The target is a sigma24-family protein from Acidobacteriota, possibly a single domain of it. Proteins of this family are specialized sigma factors, which direct bacterial RNA polymerase to particular promoters.

Target sequence: MDEGNVSDLVRYTKALVAIQIQAMSKNEDPVKPEILMARAGLPAKEIAELLGKSPDAVKKTIQRAGKKEA

The site is mostly helical, with a strip of hydrophobic side chains bordered by charged residues and loops. The starting design is a 91-residue minibinder that meets it with two helices.

Starting binder: SNPLPGETPEERLARLKRRLKMVKELKREIKILIKIFKILIEKAKEFIKNGKPEFIINLIINETAKRILENALKELKEKIKELKREIAELS

The predicted pose of the binder on its target:
Amino acid sequence: MDEGNVSDLVRYTKALVAIQIQAMSKNEDPVKPEILMARAGLPAKEIAELLGKSPDAVKKTIQRAGKKEA
Amino acid sequence: SNPLPGETPEERLARLKRRLKMVKELKREIKILIKIFKILIEKAKEFIKNGKPEFIINLIINETAKRILENALKELKEKIKELKREIAELS
């Protein structure tokens, strides 16, 4: 097993996640990608990198969703 | 893993510990990605059930990605066991 190949797999599948979330978020009643990624345990900084957003914007989106669902 | 030319036992132990840390981090990241793909798969299934069959493509992509990640996870778990044994033998 080559750790460099697995690291590339992680990078590419992170990009694929972003693409899939965007495709499925364009329709009615989309779950925001930040919420999906946060539920999976990704830190806000990493979510921000994947989505091309600031960490503050991601944190506010997660906070807003938690307030509505609570 | 095999010793490098001129490597002392102490240097090899340090190298194995660094490698173990890296492999554990990759395992953590892959586990998270698998969870995300599980959610995306279920979402695609909901769209298909609700009359949006164009999401069959997304379902296939997400299921395939999840399978590849699951295979990588299995390999990482085995590598961690190997590294721990090598470290224990040197300690």

All structures and outcomes here come from computation, and no affinity has been measured. Each round makes swaps in the current lead, the best design so far, and is compared with it. Residues belong to the binder unless marked as the target's.

## Round 1: E29Q/I30T/I36V

The predicted call on E29Q/I30T/I36V is reduced binding. Q29 stays against target V10 but lacks the salt bridge that E29 makes with target K14. T30 only grazes target V10, where isoleucine rests firmly. V36 keeps target V17 and gives up target M37, A40 and L42. Losing a charge pair and some hydrophobic cover could explain the drop, though the swaps cannot be separated. The starting design remains the lead.

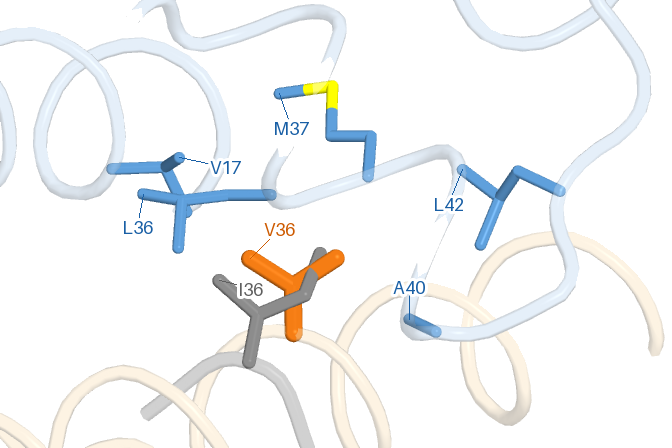
I36V near target V17, L36, M37, A40 and L42, with the old side chain in gray, the new one in orange and the target's residues in blue. In every panel, a dashed line is a polar contact in that particular model; the text follows the consensus of the predictions, so the two can differ.

## Round 2: M22T/I36A/K43Y

With M22T/I36A/K43Y, the binder is predicted to bind more strongly than the current lead. Position 22 has no lasting target contact either way. Y43 keeps the lysine's contact with target M24, adds target L36 and hydrogen-bonds to the backbone of target V31. Tyrosine suits such a border, offering a ring to nonpolar neighbors and a hydroxyl to the loop.

A36 touches only target V17, but I39 picks up target M37 and A40, and L40 gains target V17. The smaller residue may let the helix settle differently, although no swap can be credited alone. All three are carried forward.

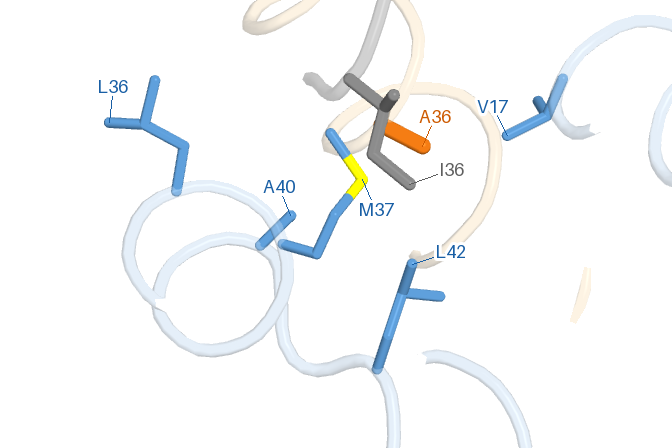
I36A with target V17, L36, M37, A40 and L42.

## Round 3: V23A

Carrying V23A, the binder probably binds about as well as the current lead. V23 leans on target E3, while alanine makes no regular contact, and L76 also slips off target V6. A small hydrophobic group beside a glutamate apparently contributes little. The swap is not kept.

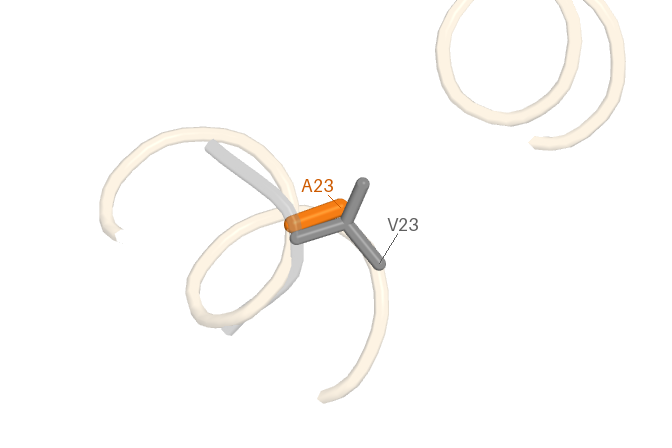
V23A, with the old binder laid onto the new pose and no target residue close enough to draw.

## Round 4: F37I/L40A/Y43Q

For target binding, F37I/L40A/Y43Q presumably leaves the design far inferior to the current lead. The variant cannot be placed reliably on the target, so only the old contacts are informative. F37 covers target T13, L16 and V17, L40 meets target V17, Q20 and I21, and Y43 spans target M24 and L36. Shrinking all three plausibly strips too much from the hydrophobic center. The lead is unchanged.

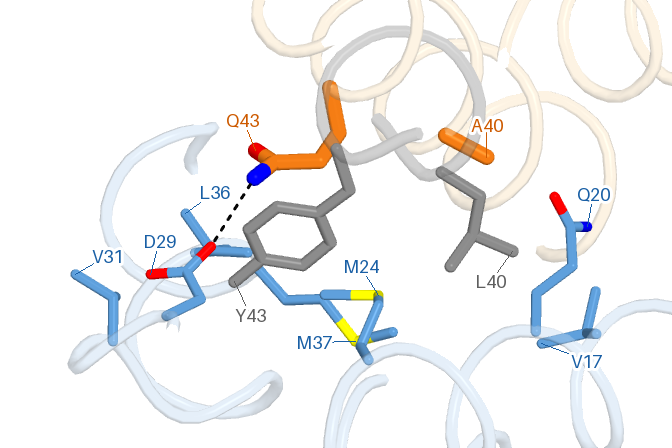
Y43Q and L40A with target V17, Q20, M24, D29, V31, L36 and M37.

## Round 5: I32V/L33G/L40I

I32V/L33G/L40I comes out with a large predicted loss of binding, and is dropped. Its position on the target is again uncertain. In the lead, I32 has no consistent contact, L33 lies against target V10 and K14, and L40 sits by target V17. Glycine removes a side chain altogether, and both it and the beta-branched replacements favor a helix less than leucine does. Lost surface and a less stable helix are both possible causes.

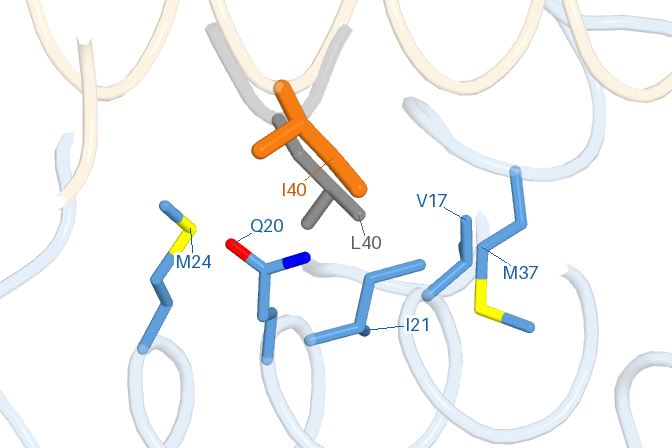
L40I with target V17, Q20, I21, M24 and M37.

## Round 6: E29F/I32L/L40R

The E29F/I32L/L40R binder is computed to bind far more weakly than the current lead, and is discarded. No trustworthy arrangement of the complex emerges. Phenylalanine replaces the glutamate beside target V10, the change at 32 is conservative, and arginine brings a charge to the spot by target V17 and I21. Burying that charge would be costly, but its role is an inference.

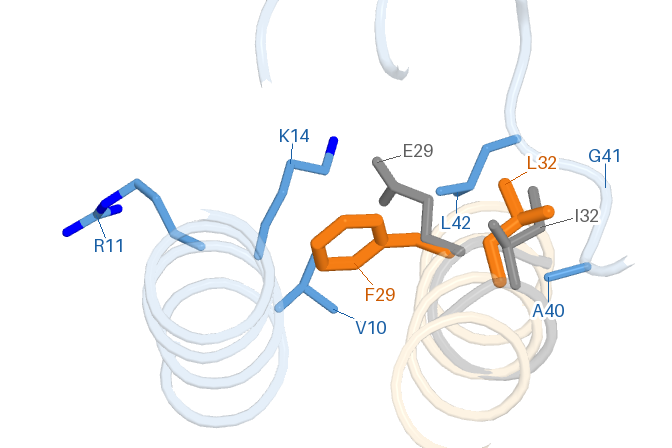
E29F and I32L, with the variant laid onto the earlier design's pose, near target V10, R11, K14, A40, G41 and L42.

## Round 7: K35V/Y43K/N62L

With K35V/Y43K/N62L, the design is probably a weaker binder than the current lead. V35 gains a contact with target A40. K43 forms a salt bridge with target D29 but loses the tyrosine's hold on target L36 and the V31 backbone. L62 still touches target Q20, yet cannot hydrogen-bond to it as asparagine does. A36 also loses target V17, and L40 loses target Q20. The gains seem not to cover the losses, and the lead stays.

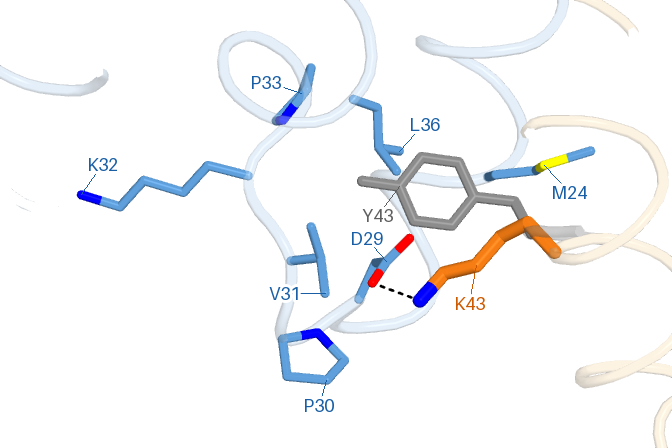
Y43K with target M24, D29, P30, V31, K32, P33 and L36.

## Round 8: F47K

F47K should make the binder superior to the current lead, according to the prediction. F47 rests against target M24 and E28, whereas K47 forms a salt bridge with target D29. The design improves even though the hydrogen bond from N58 to target Q20 disappears, along with contacts from L26 to target E3 and L40 to target I21. As a lone swap, this suggests that the acidic loop is better served by a positive charge than by a ring at 47. K47 joins the lead.

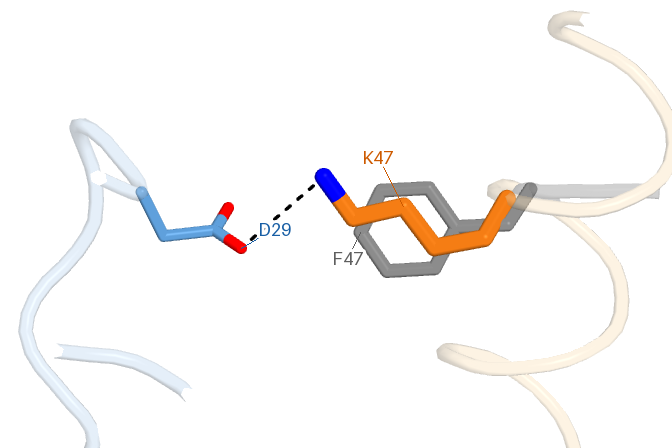
F47K, with the old binder laid onto the new pose, beside target D29.

## Round 9: E75D

The predicted call on E75D is essentially no change in binding. Both side chains touch target M1, so shortening the acid while keeping its charge appears to matter little at this end of the site. The lead keeps E75.

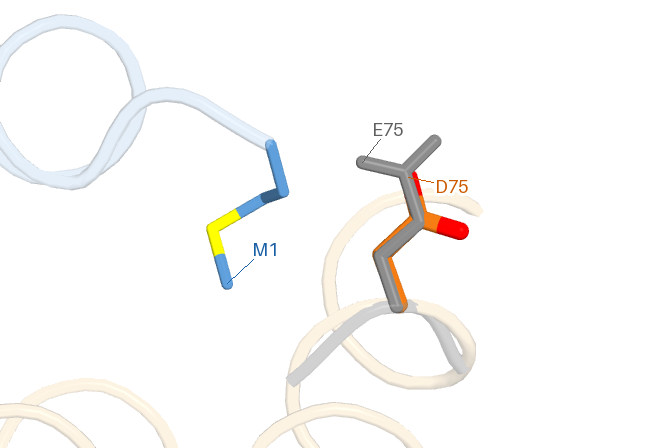
E75D beside target M1.

## Round 10: A14E/E29Q/Y43K

A14E/E29Q/Y43K is expected to bind more weakly than the current lead. Position 14 stays out of the interface. Q29 escapes a nearby like charge, target E49, but forfeits the salt bridge to target K14. Y43, which hydrogen-bonds to target D29 in this lead, gives way to a lysine that pairs with D29. K47 loses its own bridge there and turns to the backbone of target M24. The two lysines may be competing for one partner. None of the swaps is kept.

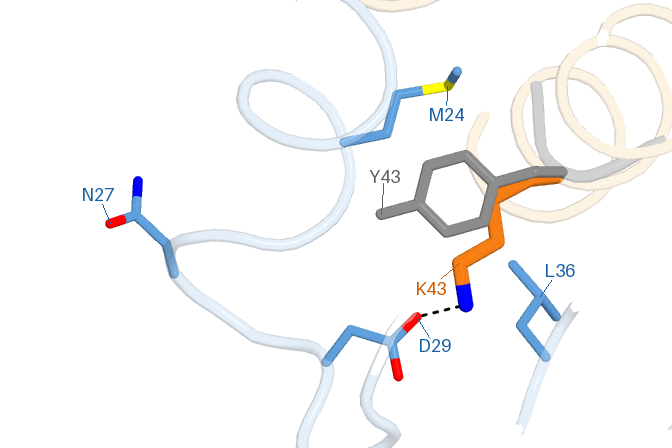
Y43K with target M24, N27, D29 and L36.

## Round 11: E29Q/F37L/N62L

Carrying E29Q/F37L/N62L, the binder likely holds the target less well than the current lead. Q29 makes a hydrogen bond to target K14 in place of the salt bridge. L37 reaches target V17 but not T13 or L16, which the broader ring covers. L62 trades the hydrogen bond to target Q20 for nonpolar contact with target Q20 and M24. Any of these could contribute, and the variant is set aside.

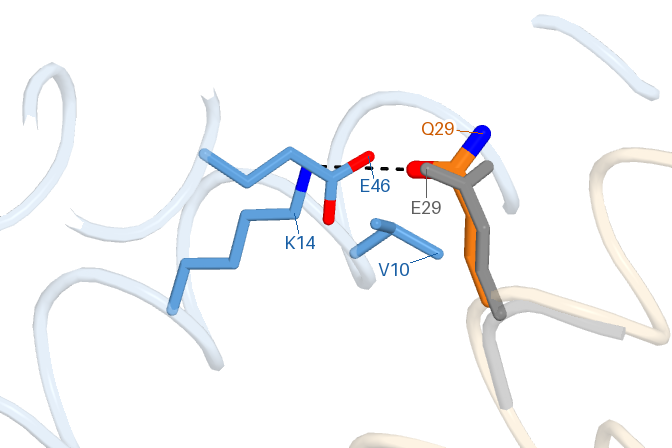
E29Q, with the old binder laid onto the new pose, near target V10, K14 and E46.

## Round 12: L33M/A72M/L76V

In terms of binding, L33M/A72M/L76V presumably puts the design below the current lead. M33 shifts off target V10 and onto target T13 and V17, keeping K14. M72 reaches target V6 and L9, where alanine only brushes L9, while V76 lets go of target V6. Elsewhere, I30 loses target V10 and I61 loses target L16. The longer methionines may disturb the fit of their neighbors. The lead is retained.

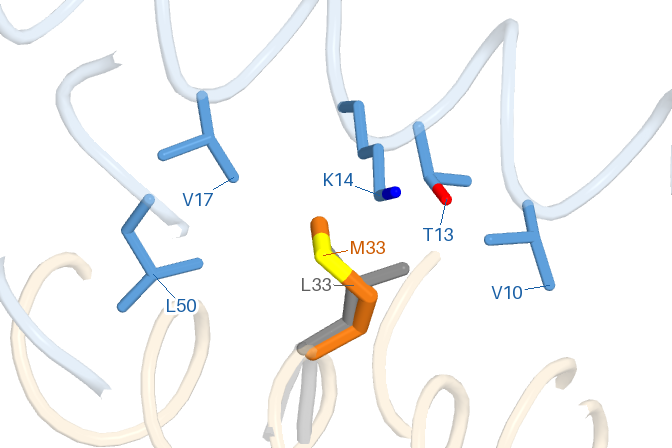
L33M with target V10, T13, K14, V17 and L50.

## Round 13: K35R

K35R is predicted to reduce binding. In this lead, K35 lies along target L42 and forms a salt bridge with target E46. Arginine only skims that patch, and I39 loses target L42 as well. Since the charge is unchanged, shape is the likely issue: the bulky, flat guanidinium seems to fit less well than lysine's slim chain. K35 stays.

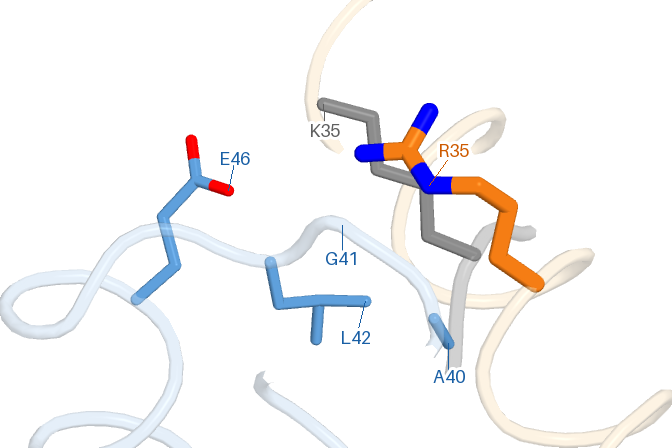
K35R with target A40, G41, L42 and E46.

## Round 14: V23A/I39A/L69N

With V23A/I39A/L69N, the binder is modelled as binding more strongly than the current lead. A23 leaves target E3, A39 keeps target L36 and M37 but releases A40 and L42, and N69 makes only glancing contact with target L9 and T13. Meanwhile, A36 gains target M37 and L26 regains target E3.

The mostly reduced contacts do not readily explain the gain, though less bulk may permit closer seating. V23A alone is neutral in an earlier lead, which points tentatively to the other two swaps. All three are carried forward.

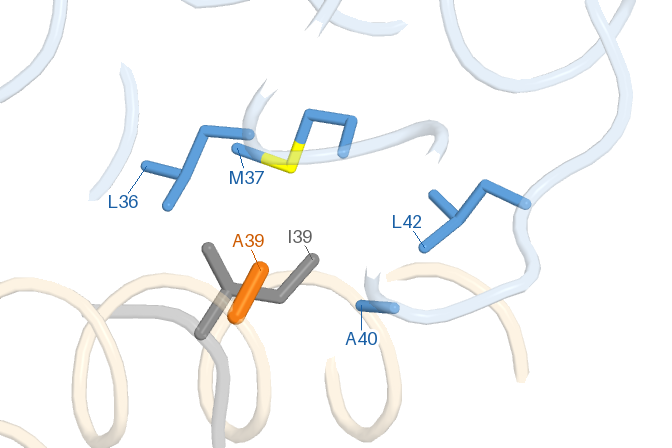
I39A with target L36, M37, A40 and L42.

## Round 15: A36I/F37L/N62L

Carrying A36I/F37L/N62L, the design is probably a far weaker binder than the current lead, and is not adopted. I36 contacts target L42 in place of L50, while K35 loses its bridge to target E46 and A39 loses target M37. L37 again misses target T13 and L16, and L62 again lacks the hydrogen bond to target Q20. F37L/N62L also appears in round 11, where the drop is smaller. That hints at crowding by I36, although the lead and the third swap both differ.

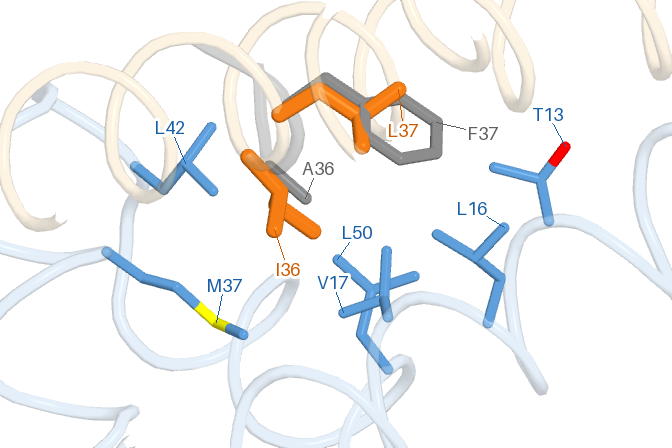
A36I and F37L with target T13, L16, V17, M37, L42 and L50.

## Round 16: I30Q

I30Q presumably leaves binding on par with the current lead. Isoleucine sits against target V10, while glutamine lightly brushes target V6, L9 and V10, and N69 moves onto target L9. Position 30 evidently tolerates a polar residue, which also cautions against blaming round 1 on I30T. The lead keeps I30.

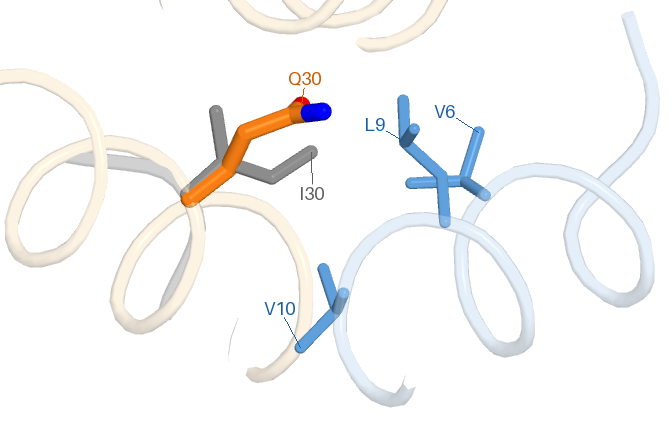
I30Q with target V6, L9 and V10.

## Round 17: Y43H/K47I/L83F

The predicted call on Y43H/K47I/L83F is sharply reduced binding. H43 keeps target M24 and L36 but loses the hydrogen bond to target D29. I47 exchanges the salt bridge to that aspartate for contacts with target M24 and N27. F83 settles against target E3, which leucine hardly reaches. Despite added nonpolar contact, target D29 is left without these partners, a likely cause that agrees with round 8. The swaps are dropped.

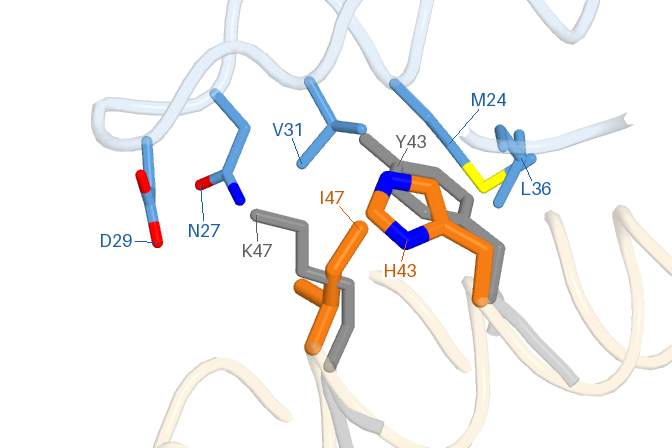
Y43H and K47I with target M24, N27, D29, V31 and L36.

## Round 18: P9D/A39V/I41V

The P9D/A39V/I41V binder is predicted to bind more weakly than the current lead. Positions 9 and 41 have no persistent target contact before or after. V39 keeps target L36 but loses M37, and A36 loses target M37 too. A branched side chain may hold the helix off this patch, though the other swaps could act through the binder's own fold. The lead stands.

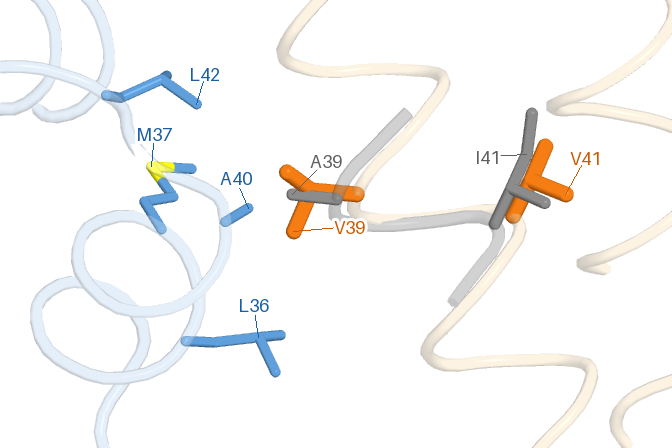
A39V and I41V with target L36, M37, A40 and L42.

## What this target wants

The best design is the round 14 lead, which carries M22T/V23A/I36A/I39A/K43Y/F47K/L69N. It is predicted to bind far better than the start, with a confidently modelled interface.

Final binder: SNPLPGETPEERLARLKRRLKTAKELKREIKILIKAFKALIEYAKEKIKNGKPEFIINLIINETAKRINENALKELKEKIKELKREIAELS

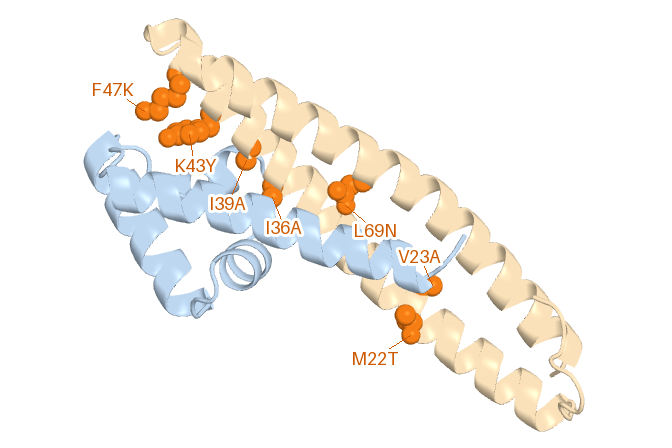
The final complex, with the target in pale blue, the binder in pale orange and side chains that differ from the start as orange spheres.

The predictions favor a hydrophobic center on the binder's first helix: L33 against target V10 and K14, aromatic F37 over target T13, L16 and V17, and L40 at target V17 and Q20. Beside these, they favor alanine at 36 and 39, facing target M37. These preferences come from combined swaps, so individual contributions remain uncertain.

Around that center, they favor matched polar partners. Single swaps support lysine at 47 for target D29 and lysine at 35 for target E46. Combined swaps support Y43 by target M24, D29 and L36, E29 for target K14, and N62 on the second helix for target Q20. Positions 23, 30 and 75 each tolerate the single swap tested.

The predictions argue against shrinking or charging the hydrophobic center, adding branched bulk at 36 or 39, replacing K35 with arginine, and trading the polar partners of target D29 or Q20 for extra hydrophobic contact.